# Minibinder variants against a Clostridium DjlA N-terminal domain-containing protein

The target is the co-chaperone DjlA N-terminal domain-containing protein from Clostridium.

Target sequence: MFLNELSRELGTAYINLLVEFALVDDKVEEQEKELIERALKEMNMENFDLEEVSHEETINIIKNAGGRIINIVFFELTRVALADAEYEMSEVRFLDDLAEELNISRVKRFQMADYFYKHSEYDEGDIESQESAKIEAQAFLN

Starting binder sequence: SLLSRMEKNAGYMLYMVQNASGLDREDLRAFRPLFNRVARLLDAALTGREYGYYSPRERRRLAAVREVMKKVERGIRREEREERERRRARQ

Folding the sequences together gives this model.
């Protein structure tokens, strides 16, 4: 939803986090590939060669980009984690550790979880519903 | 699926009430809507027409979600009580 706001450098950082998430969650290769391809399409980076960056460097790149970018990265990872068909404590632990590294408040984390659950029933084809949901998300991304 | 999302959100909430240090009033205000939404959908699944369409395995998963939600609710009530007591002690 907001991945198109990421620069190519930030998009690379996000993809590295997505790979880390997939490994922690024991996703099969097909599921991991689908997650990465969807993200690349949203970022207009479909001809992307993965450049592996250390976790520490990834976090530093995101933090240097500022608060809105930090919130977008966490929001988009939360979307992936909560939309997944399988429950894994490792996913929640990964997000909790990431939230501490990125200084995301508990209020914001609860707002994001509620947001994705509330809007999980909306059809992607409903333009008015998608626009309203995007506007609502702006309130906690700034 | 709806069942998978209930499982995810219930597990997420359980982790947060068990592992977060002291939830303040704003935390609890933000947490309650999420809990209420999941609880409402779980109740509909357990008592609605769709229950008959769930397989035995799916029904066991719903029962497990119900047990998790009970733990979450107990955790929420504990945090609310403790926050109120902390606030009174500071007055």
């Amino acid at each position: 939803m907001f991945l198109n706001e990421l620069s190519r450098e930030l998009g690379t950082a996000y993809i590295n986090l997505l790979v880390e998430f997939a490994l922690v969650d024991d996703k099969v290769e097909e599921q991991e590939k689908e997650l990465i391809e969807r993200a690349l399409k949203e970022m207009n980076m479909e001809n992307f060669d993965l450049e592996e960056v250390s976790h520490e460097e990834t976090i530093n790149i995101i933090k240097n980009a500022g608060g809105r970018i930090i919130n977008i990265v966490f929001f988009e990872l939360t979307r992936v984690a909560l939309a997944d068909a399988e429950y894994e404590m490792s996913e929640v632990r990964f997000l909790d550790d990431l939230a501490e590294e990125l200084n995301i408040s508990r209020v914001k984390r609860f707002q994001m979880a509620d947001y994705f659950y509330k809007h999980s029933e909306y059809d992607e084809g409903d333009i008015e519903s998608q626009e309203s949901a995007k506007i609502e998300a702006q309130a906690f991304l700034n | 699926s709806l069942l998978s999302r209930m499982e995810k959100n219930a597990g997420y909430m359980l982790y947060m009430v068990q592992n977060a240090s002291g939830l303040d009033r704003e935390d609890l205000r933000a947490f309650r809507p999420l809990f209420n939404r999941v609880a409402r959908l779980l109740d509909a699944a357990l008592t609605g027409r769709e229950y008959g369409y769930y397989s035995p395995r799916e029904r066991r998963r719903l029962a497990a979600v119900r047990e998790v939600m009970k733990k979450v609710e107990r955790g929420i009530r504990r945090e609310e009580r403790e926050e109120r007591e902390r606030r009174r002690a500071r007055q």

All structures and outcomes described here are computational predictions, not measurements of binding.

## 1. Candidate S4I

S4I leaves predicted binding essentially unchanged from the starting design, which is the first baseline. In the binder's first helix, S4 only grazes target A85, whereas isoleucine packs against it. The small hydrophobic contact appears to add little, and the mutation is not kept.

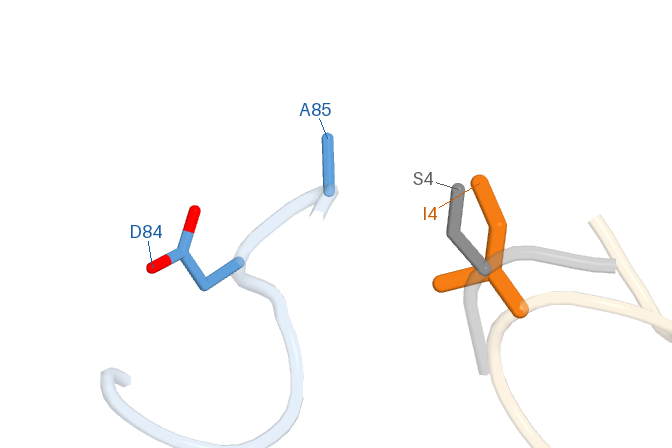
S4I near target D84 and A85, with the old side chain in gray, the new one in orange and target residues in blue. Only one of the repeated predictions is pictured each time, with dashes for its possible hydrogen bonds; some don't hold up in repeat predictions, and the text doesn't count them.

## 2. Candidate L34R

L34R is predicted to be harmful. In the binder's second helix, L34 rests against target A113 and D114, and the arginine variant cannot be placed reliably on the target. Although arginine could in principle pair with D114, its long, charged side chain probably fits poorly against A113. The baseline keeps L34.

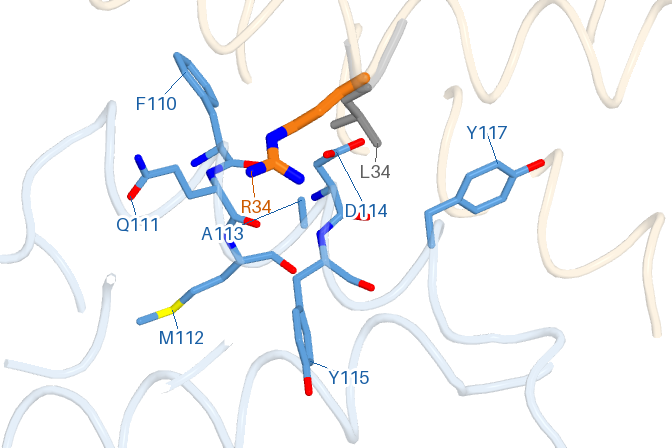
L34R, overlaid on the earlier design's pose, with target residues including A113 and D114.

## 3. Candidate R37V

With R37V, predicted affinity decreases. R37, in the binder's second helix, forms a salt bridge with target D114 and lies against Y117 and K118, close to the like charge of K118. Valine has neither the charge nor the reach of arginine, which may explain the loss, but its contacts are unknown because the modelled complex is uncertain. R37 stays.

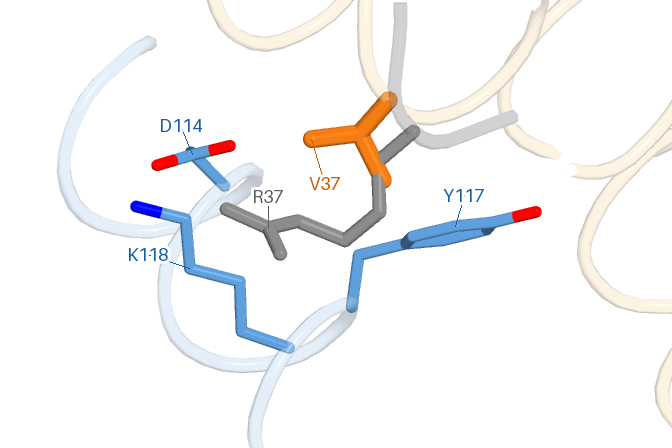
R37V with target D114, Y117 and K118.

## 4. Candidate L23Y

Predicted binding is much stronger with L23Y. In the loop between the binder's first two helices, L23 packs against target R106. Tyrosine keeps that contact and also reaches target F110. An aromatic ring suits both the flat cationic group of arginine and a neighboring phenyl ring, so bridging them is a likely source of the gain. This candidate becomes the baseline.

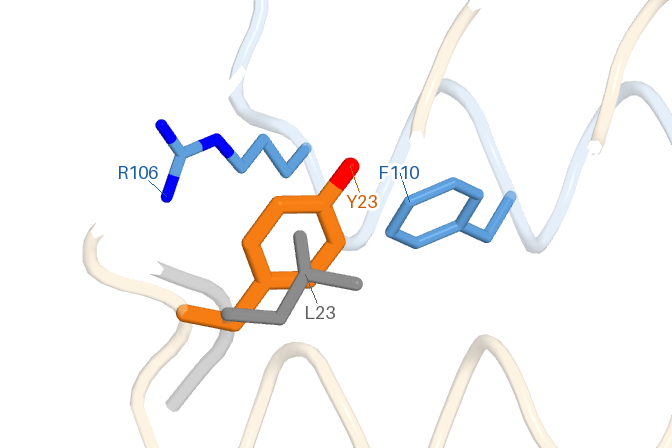
L23Y with target R106 and F110.

## 5. Candidate A30M

The predicted effect of A30M is strongly negative. A30, in the binder's second helix, sits against target V107 and F110, and no reliable binding arrangement emerges for the methionine variant. The site is hydrophobic but may have room for little more than a methyl group. Alanine is retained.

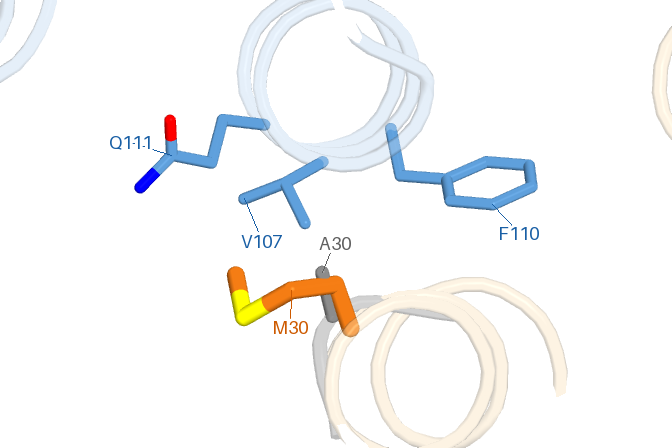
A30M with target V107, F110 and Q111.

## 6. Candidate A20I+E26R

A20I+E26R is predicted to be harmless, with no clear benefit. In the binder's loop, isoleucine turns the marginal contact of A20 with target R106 into a packing interaction. Position 26, in the second helix, only brushes target V107 with either charge. Elsewhere, binder K8 gains contact with target L82, and binder Y15 gains a hydrogen bond to target D96. These additions bring no net advantage, and neither mutation is carried forward.

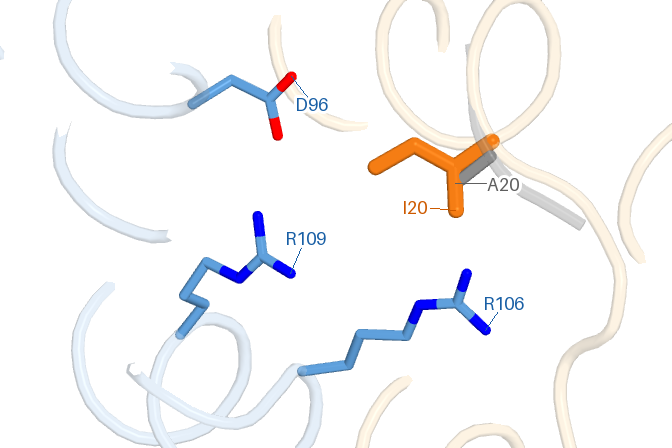
A20I with target D96, R106 and R109.

## 7. Candidate R37L

R37L weakens predicted binding. Leucine preserves the packing against target Y117 and K118 and removes the like-charge pairing with K118, but gives up the salt bridge to D114. A new hydrogen bond from binder Y12 to target R109 does not make up the difference. Hydrophobic packing alone seems unable to replace the arginine head group, and the baseline stands.

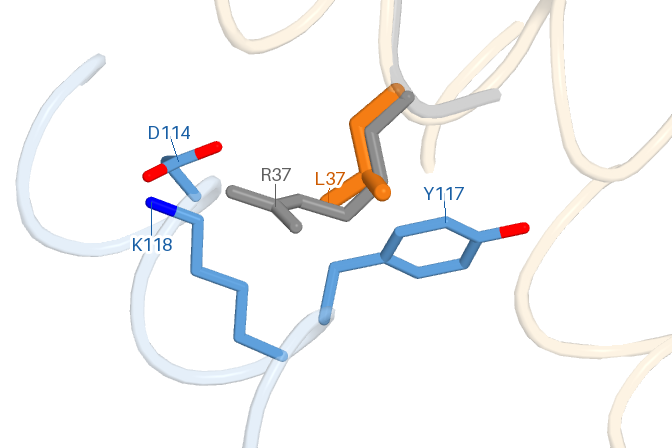
R37L with target D114, Y117 and K118.

## 8. Candidate M6V

Predicted affinity decreases sharply with M6V. In the binder's first helix, M6 makes only glancing contact with target Y117, too little to explain the loss, and the variant's placement on the target is uncertain. Valine is short, β-branched and less favorable in helices, so it may disturb the binder's own structure. The mutation is dropped.

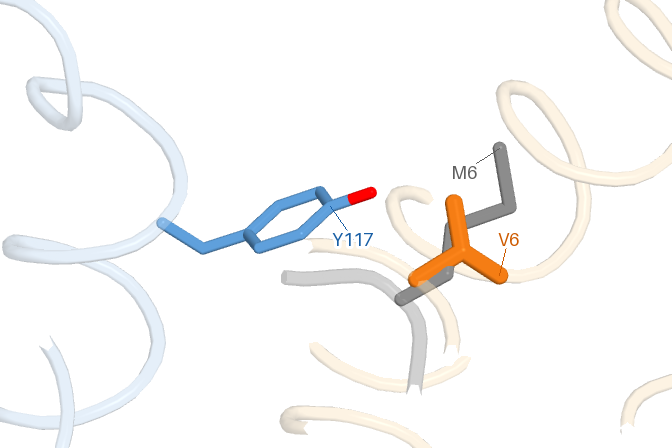
M6V with target Y117.

## 9. Candidate M6L

M6L has a negative predicted effect, though a smaller one than M6V. Like methionine, leucine just skims target Y117, while binder K8 gains packing against target L82. These contacts do not account for the decline. Both substitutions would be consistent with a preference for a flexible, unbranched side chain, and M6 remains.

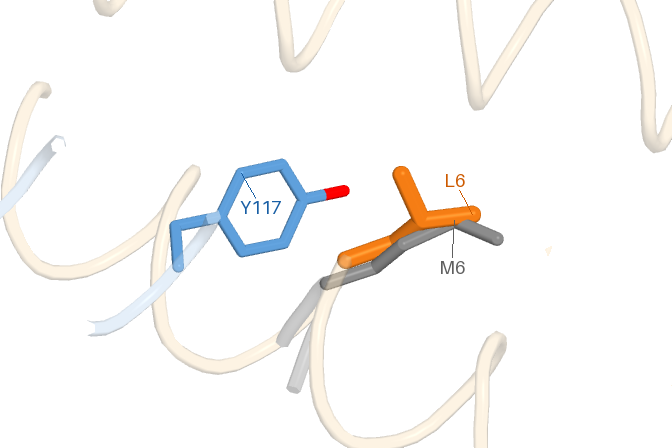
M6L with target Y117.

## 10. Candidate R37K

R37K is predicted to be very harmful. Lysine retains the salt bridge to target D114 and the packing against Y117, but no longer contacts K118. Positive charge is therefore not sufficient. Together with the valine and leucine results, this suggests a need for the length and broad guanidinium group of arginine, although the contacts do not show why lysine fares worst. The baseline keeps R37.

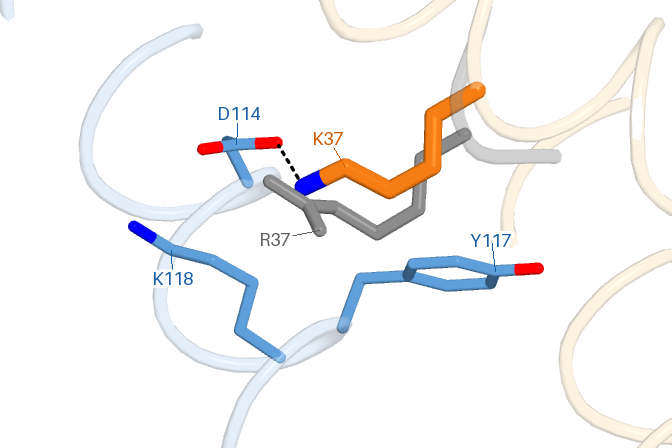
R37K with target D114, Y117 and K118.

## 11. Candidate Y12F

Predicted affinity increases with Y12F. In the binder's first helix, tyrosine packs against target V92 and A113, whereas phenylalanine lies against R109, F110 and A113. Binder K8 also gains contact with target L82, and binder M16 with target R106. Removing the hydroxyl may let the ring settle toward F110 without burying a polar group. Y12F joins L23Y in the baseline.

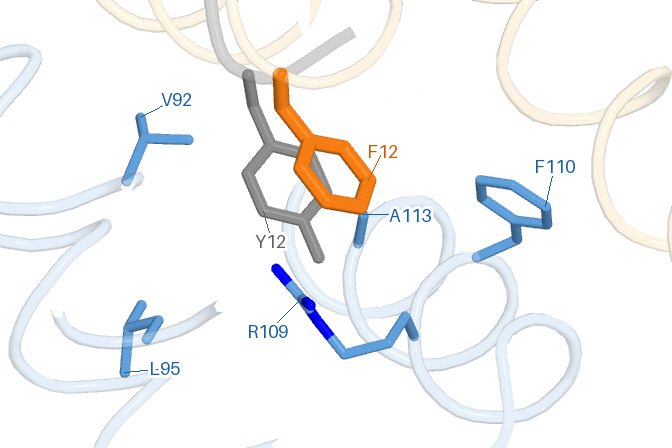
Y12F with target V92, L95, R109, F110 and A113.

## 12. Candidate K8N

The predicted effect of K8N is neutral. K8, in the binder's first helix, hydrogen-bonds to the backbone of target A81, D84 and E86, packs against L82 and Y87, and forms a salt bridge with E91. Asparagine bonds to the backbone of L82 and D84 and keeps the Y87 contact. The salt bridge thus appears dispensable when a polar side chain still engages the backbone. K8 stays in the baseline.

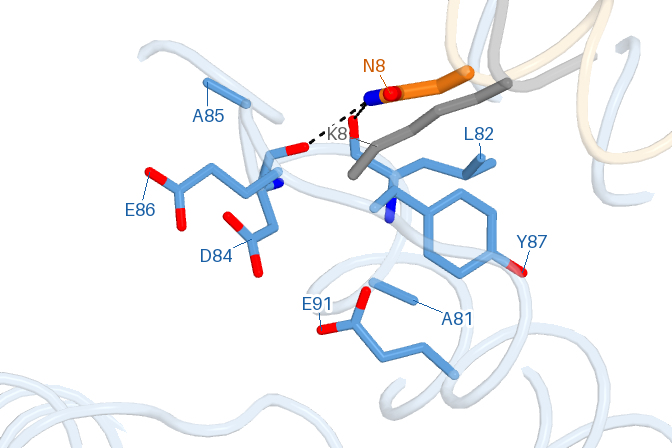
K8N with target residues including L82, D84, Y87 and E91.

## 13. Candidate K8Q

With K8Q, predicted binding stays about the same. Of the lysine contacts, glutamine retains only the hydrogen bond to the backbone of target D84 and the packing against Y87. All three residues share these interactions, which may be all this position needs. The mutation is not adopted.

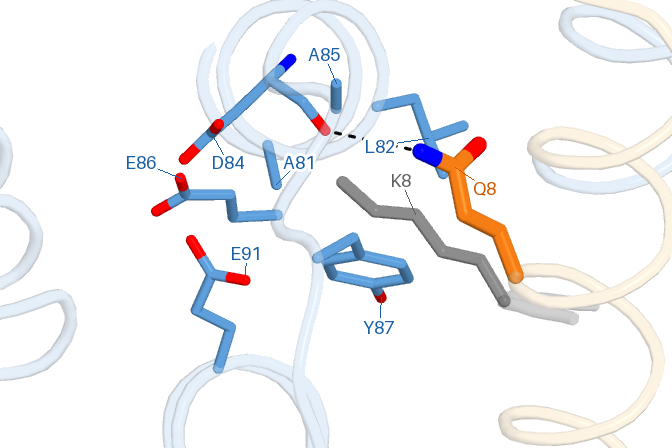
K8Q with target residues including D84, E86, Y87 and E91.

## 14. Candidate F31M

F31M is predicted to be harmless. In the binder's second helix, phenylalanine and methionine both pack against target F110, suggesting that hydrophobic bulk matters more here than aromaticity. With no gain, the baseline keeps F31.

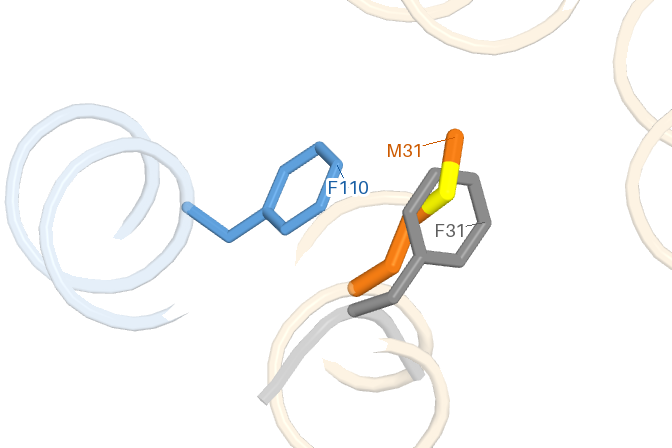
F31M with target F110.

## 15. Candidate E7W+D27W

Predicted binding is much weaker with E7W+D27W. In the binder's first helix, W7 packs against target Y87, which E7 scarcely reaches. In the second helix, W27 contacts target R106 and F110 but cannot form the salt bridge that D27 makes with R106. Binder G22 loses its backbone hydrogen bond to R106, binder Y23 loses contact with F110, and the packing of binder R37 shifts from target K118 to D114.

A bulky W27 plausibly disrupts the arrangement around R106, but neither mutation is tested alone, so the loss cannot be assigned to one. Both are discarded.

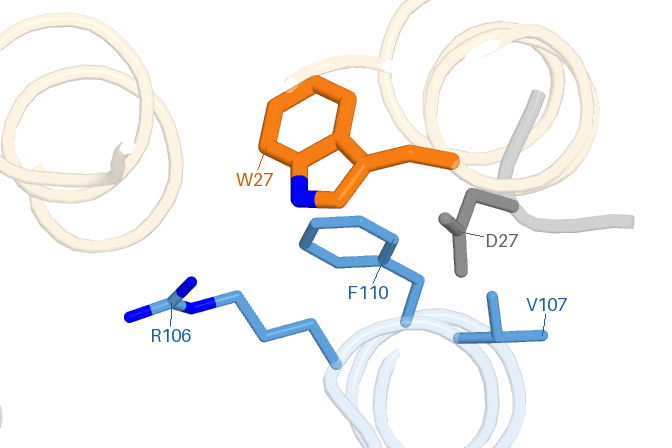
D27W with target R106, V107 and F110.

## 16. Candidate L41M

L41M makes no appreciable difference to predicted affinity. At this position in the binder's second helix, methionine rests against target Y117 as leucine does, in keeping with their similar size and nonpolar character. The baseline is unchanged.

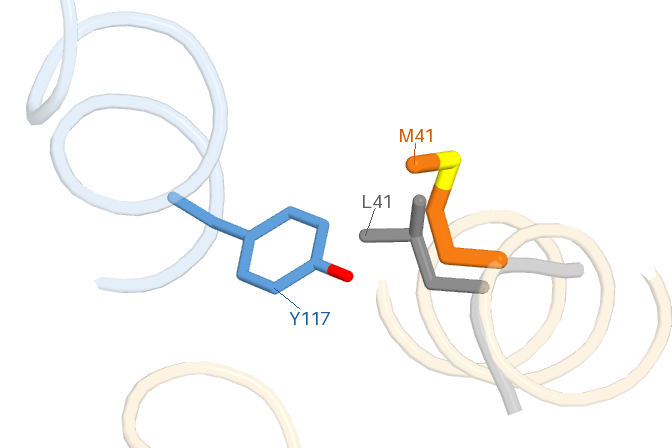
L41M with target Y117.

## 17. Candidate Y15F+L41D

The predicted effect of Y15F+L41D is positive. In the binder's first helix, F15 loses the tyrosine hydrogen bond to target D96, keeps the packing against V92 and D96, and adds M89. In the second helix, D41 maintains contact with target Y117 and adds a hydrogen bond to it. Binder R5 also gains a hydrogen bond to the Y117 backbone, and binder M6 now packs against that residue.

A less polar ring may suit M89 and V92, and a carboxylate is a natural partner for a tyrosine hydroxyl, but the separate contributions are unresolved. Both mutations enter the baseline.

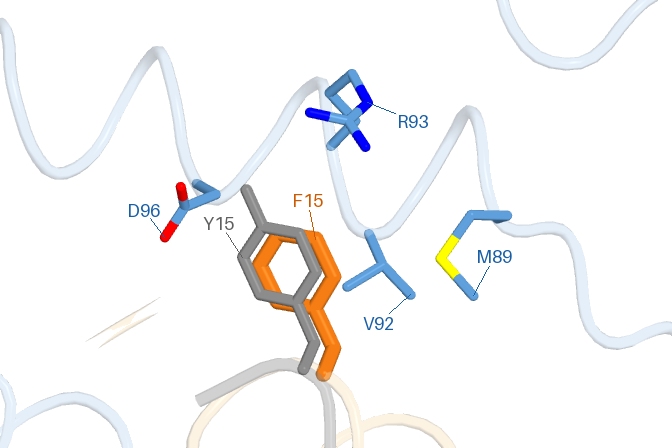
Y15F with target M89, V92, R93 and D96.

## 18. Candidate F12A

F12A decreases predicted affinity. Alanine gives up the ring's contacts with target R109, F110 and A113 and touches Y87 instead. Binder F15 gains contact with target R93, while binder M16 loses target R106. A methyl group is probably too small to cover the surface that the phenyl ring occupies, and F12 is retained.

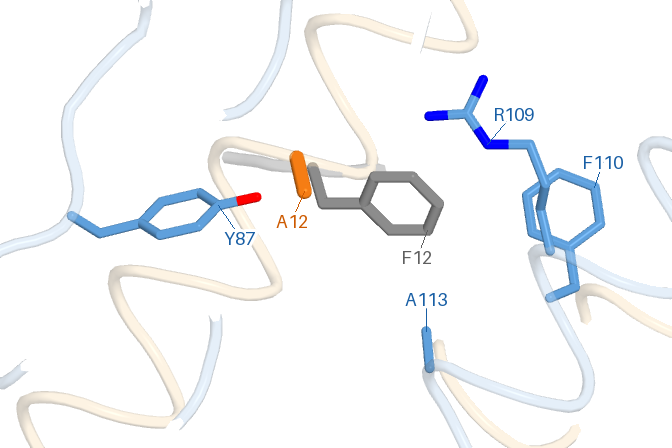
F12A with target Y87, R109, F110 and A113.

## Final design and target preferences

The highest-ranked design is candidate 17, which carries Y12F+Y15F+L23Y+L41D. Its predicted binding is much stronger than that of the starting design, and its interface is modelled with confidence.

Final binder sequence: SLLSRMEKNAGFMLFMVQNASGYDREDLRAFRPLFNRVARDLDAALTGREYGYYSPRERRRLAAVREVMKKVERGIRREEREERERRRARQ

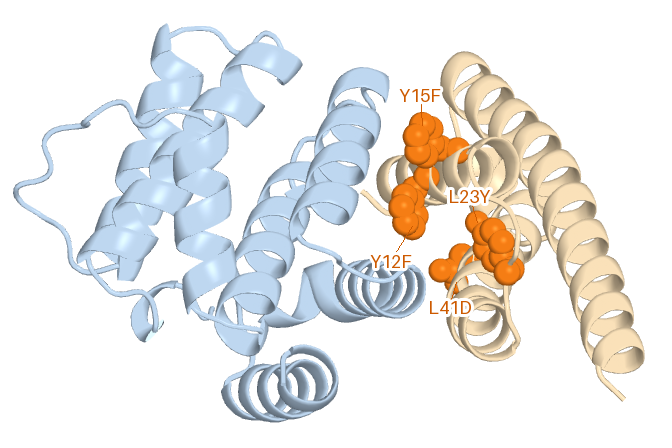
The final complex, with the target in pale blue, the binder in pale orange and side chains that differ from the start as orange spheres.

The predictions favor a binder that surrounds target R106 and F110. Tyrosine at binder position 23 touches both and gives the largest gain. It is accompanied by M16 packing, backbone hydrogen bonds from S21 and G22, and the D27 salt bridge. Position 30 appears to need a small side chain, while position 31 accepts phenylalanine or methionine. On the first helix, a nonpolar aromatic ring is favored at position 12, against target R109, F110 and A113.

Around target D114 and Y117, the predictions favor leucine at binder position 34, arginine at 37 and methionine at 6. Aspartate at 41, which hydrogen-bonds to Y117, is favored jointly with phenylalanine at 15, which faces target M89 and V92. Binder position 8 tolerates lysine, asparagine or glutamine, each of which reaches the backbone of target D84.

The changes predicted to be worth avoiding are a bulkier residue at 30, arginine at 34, a branched aliphatic residue at 6, removal of the ring at 12, paired tryptophans at 7 and 27, and replacement of R37, even by lysine.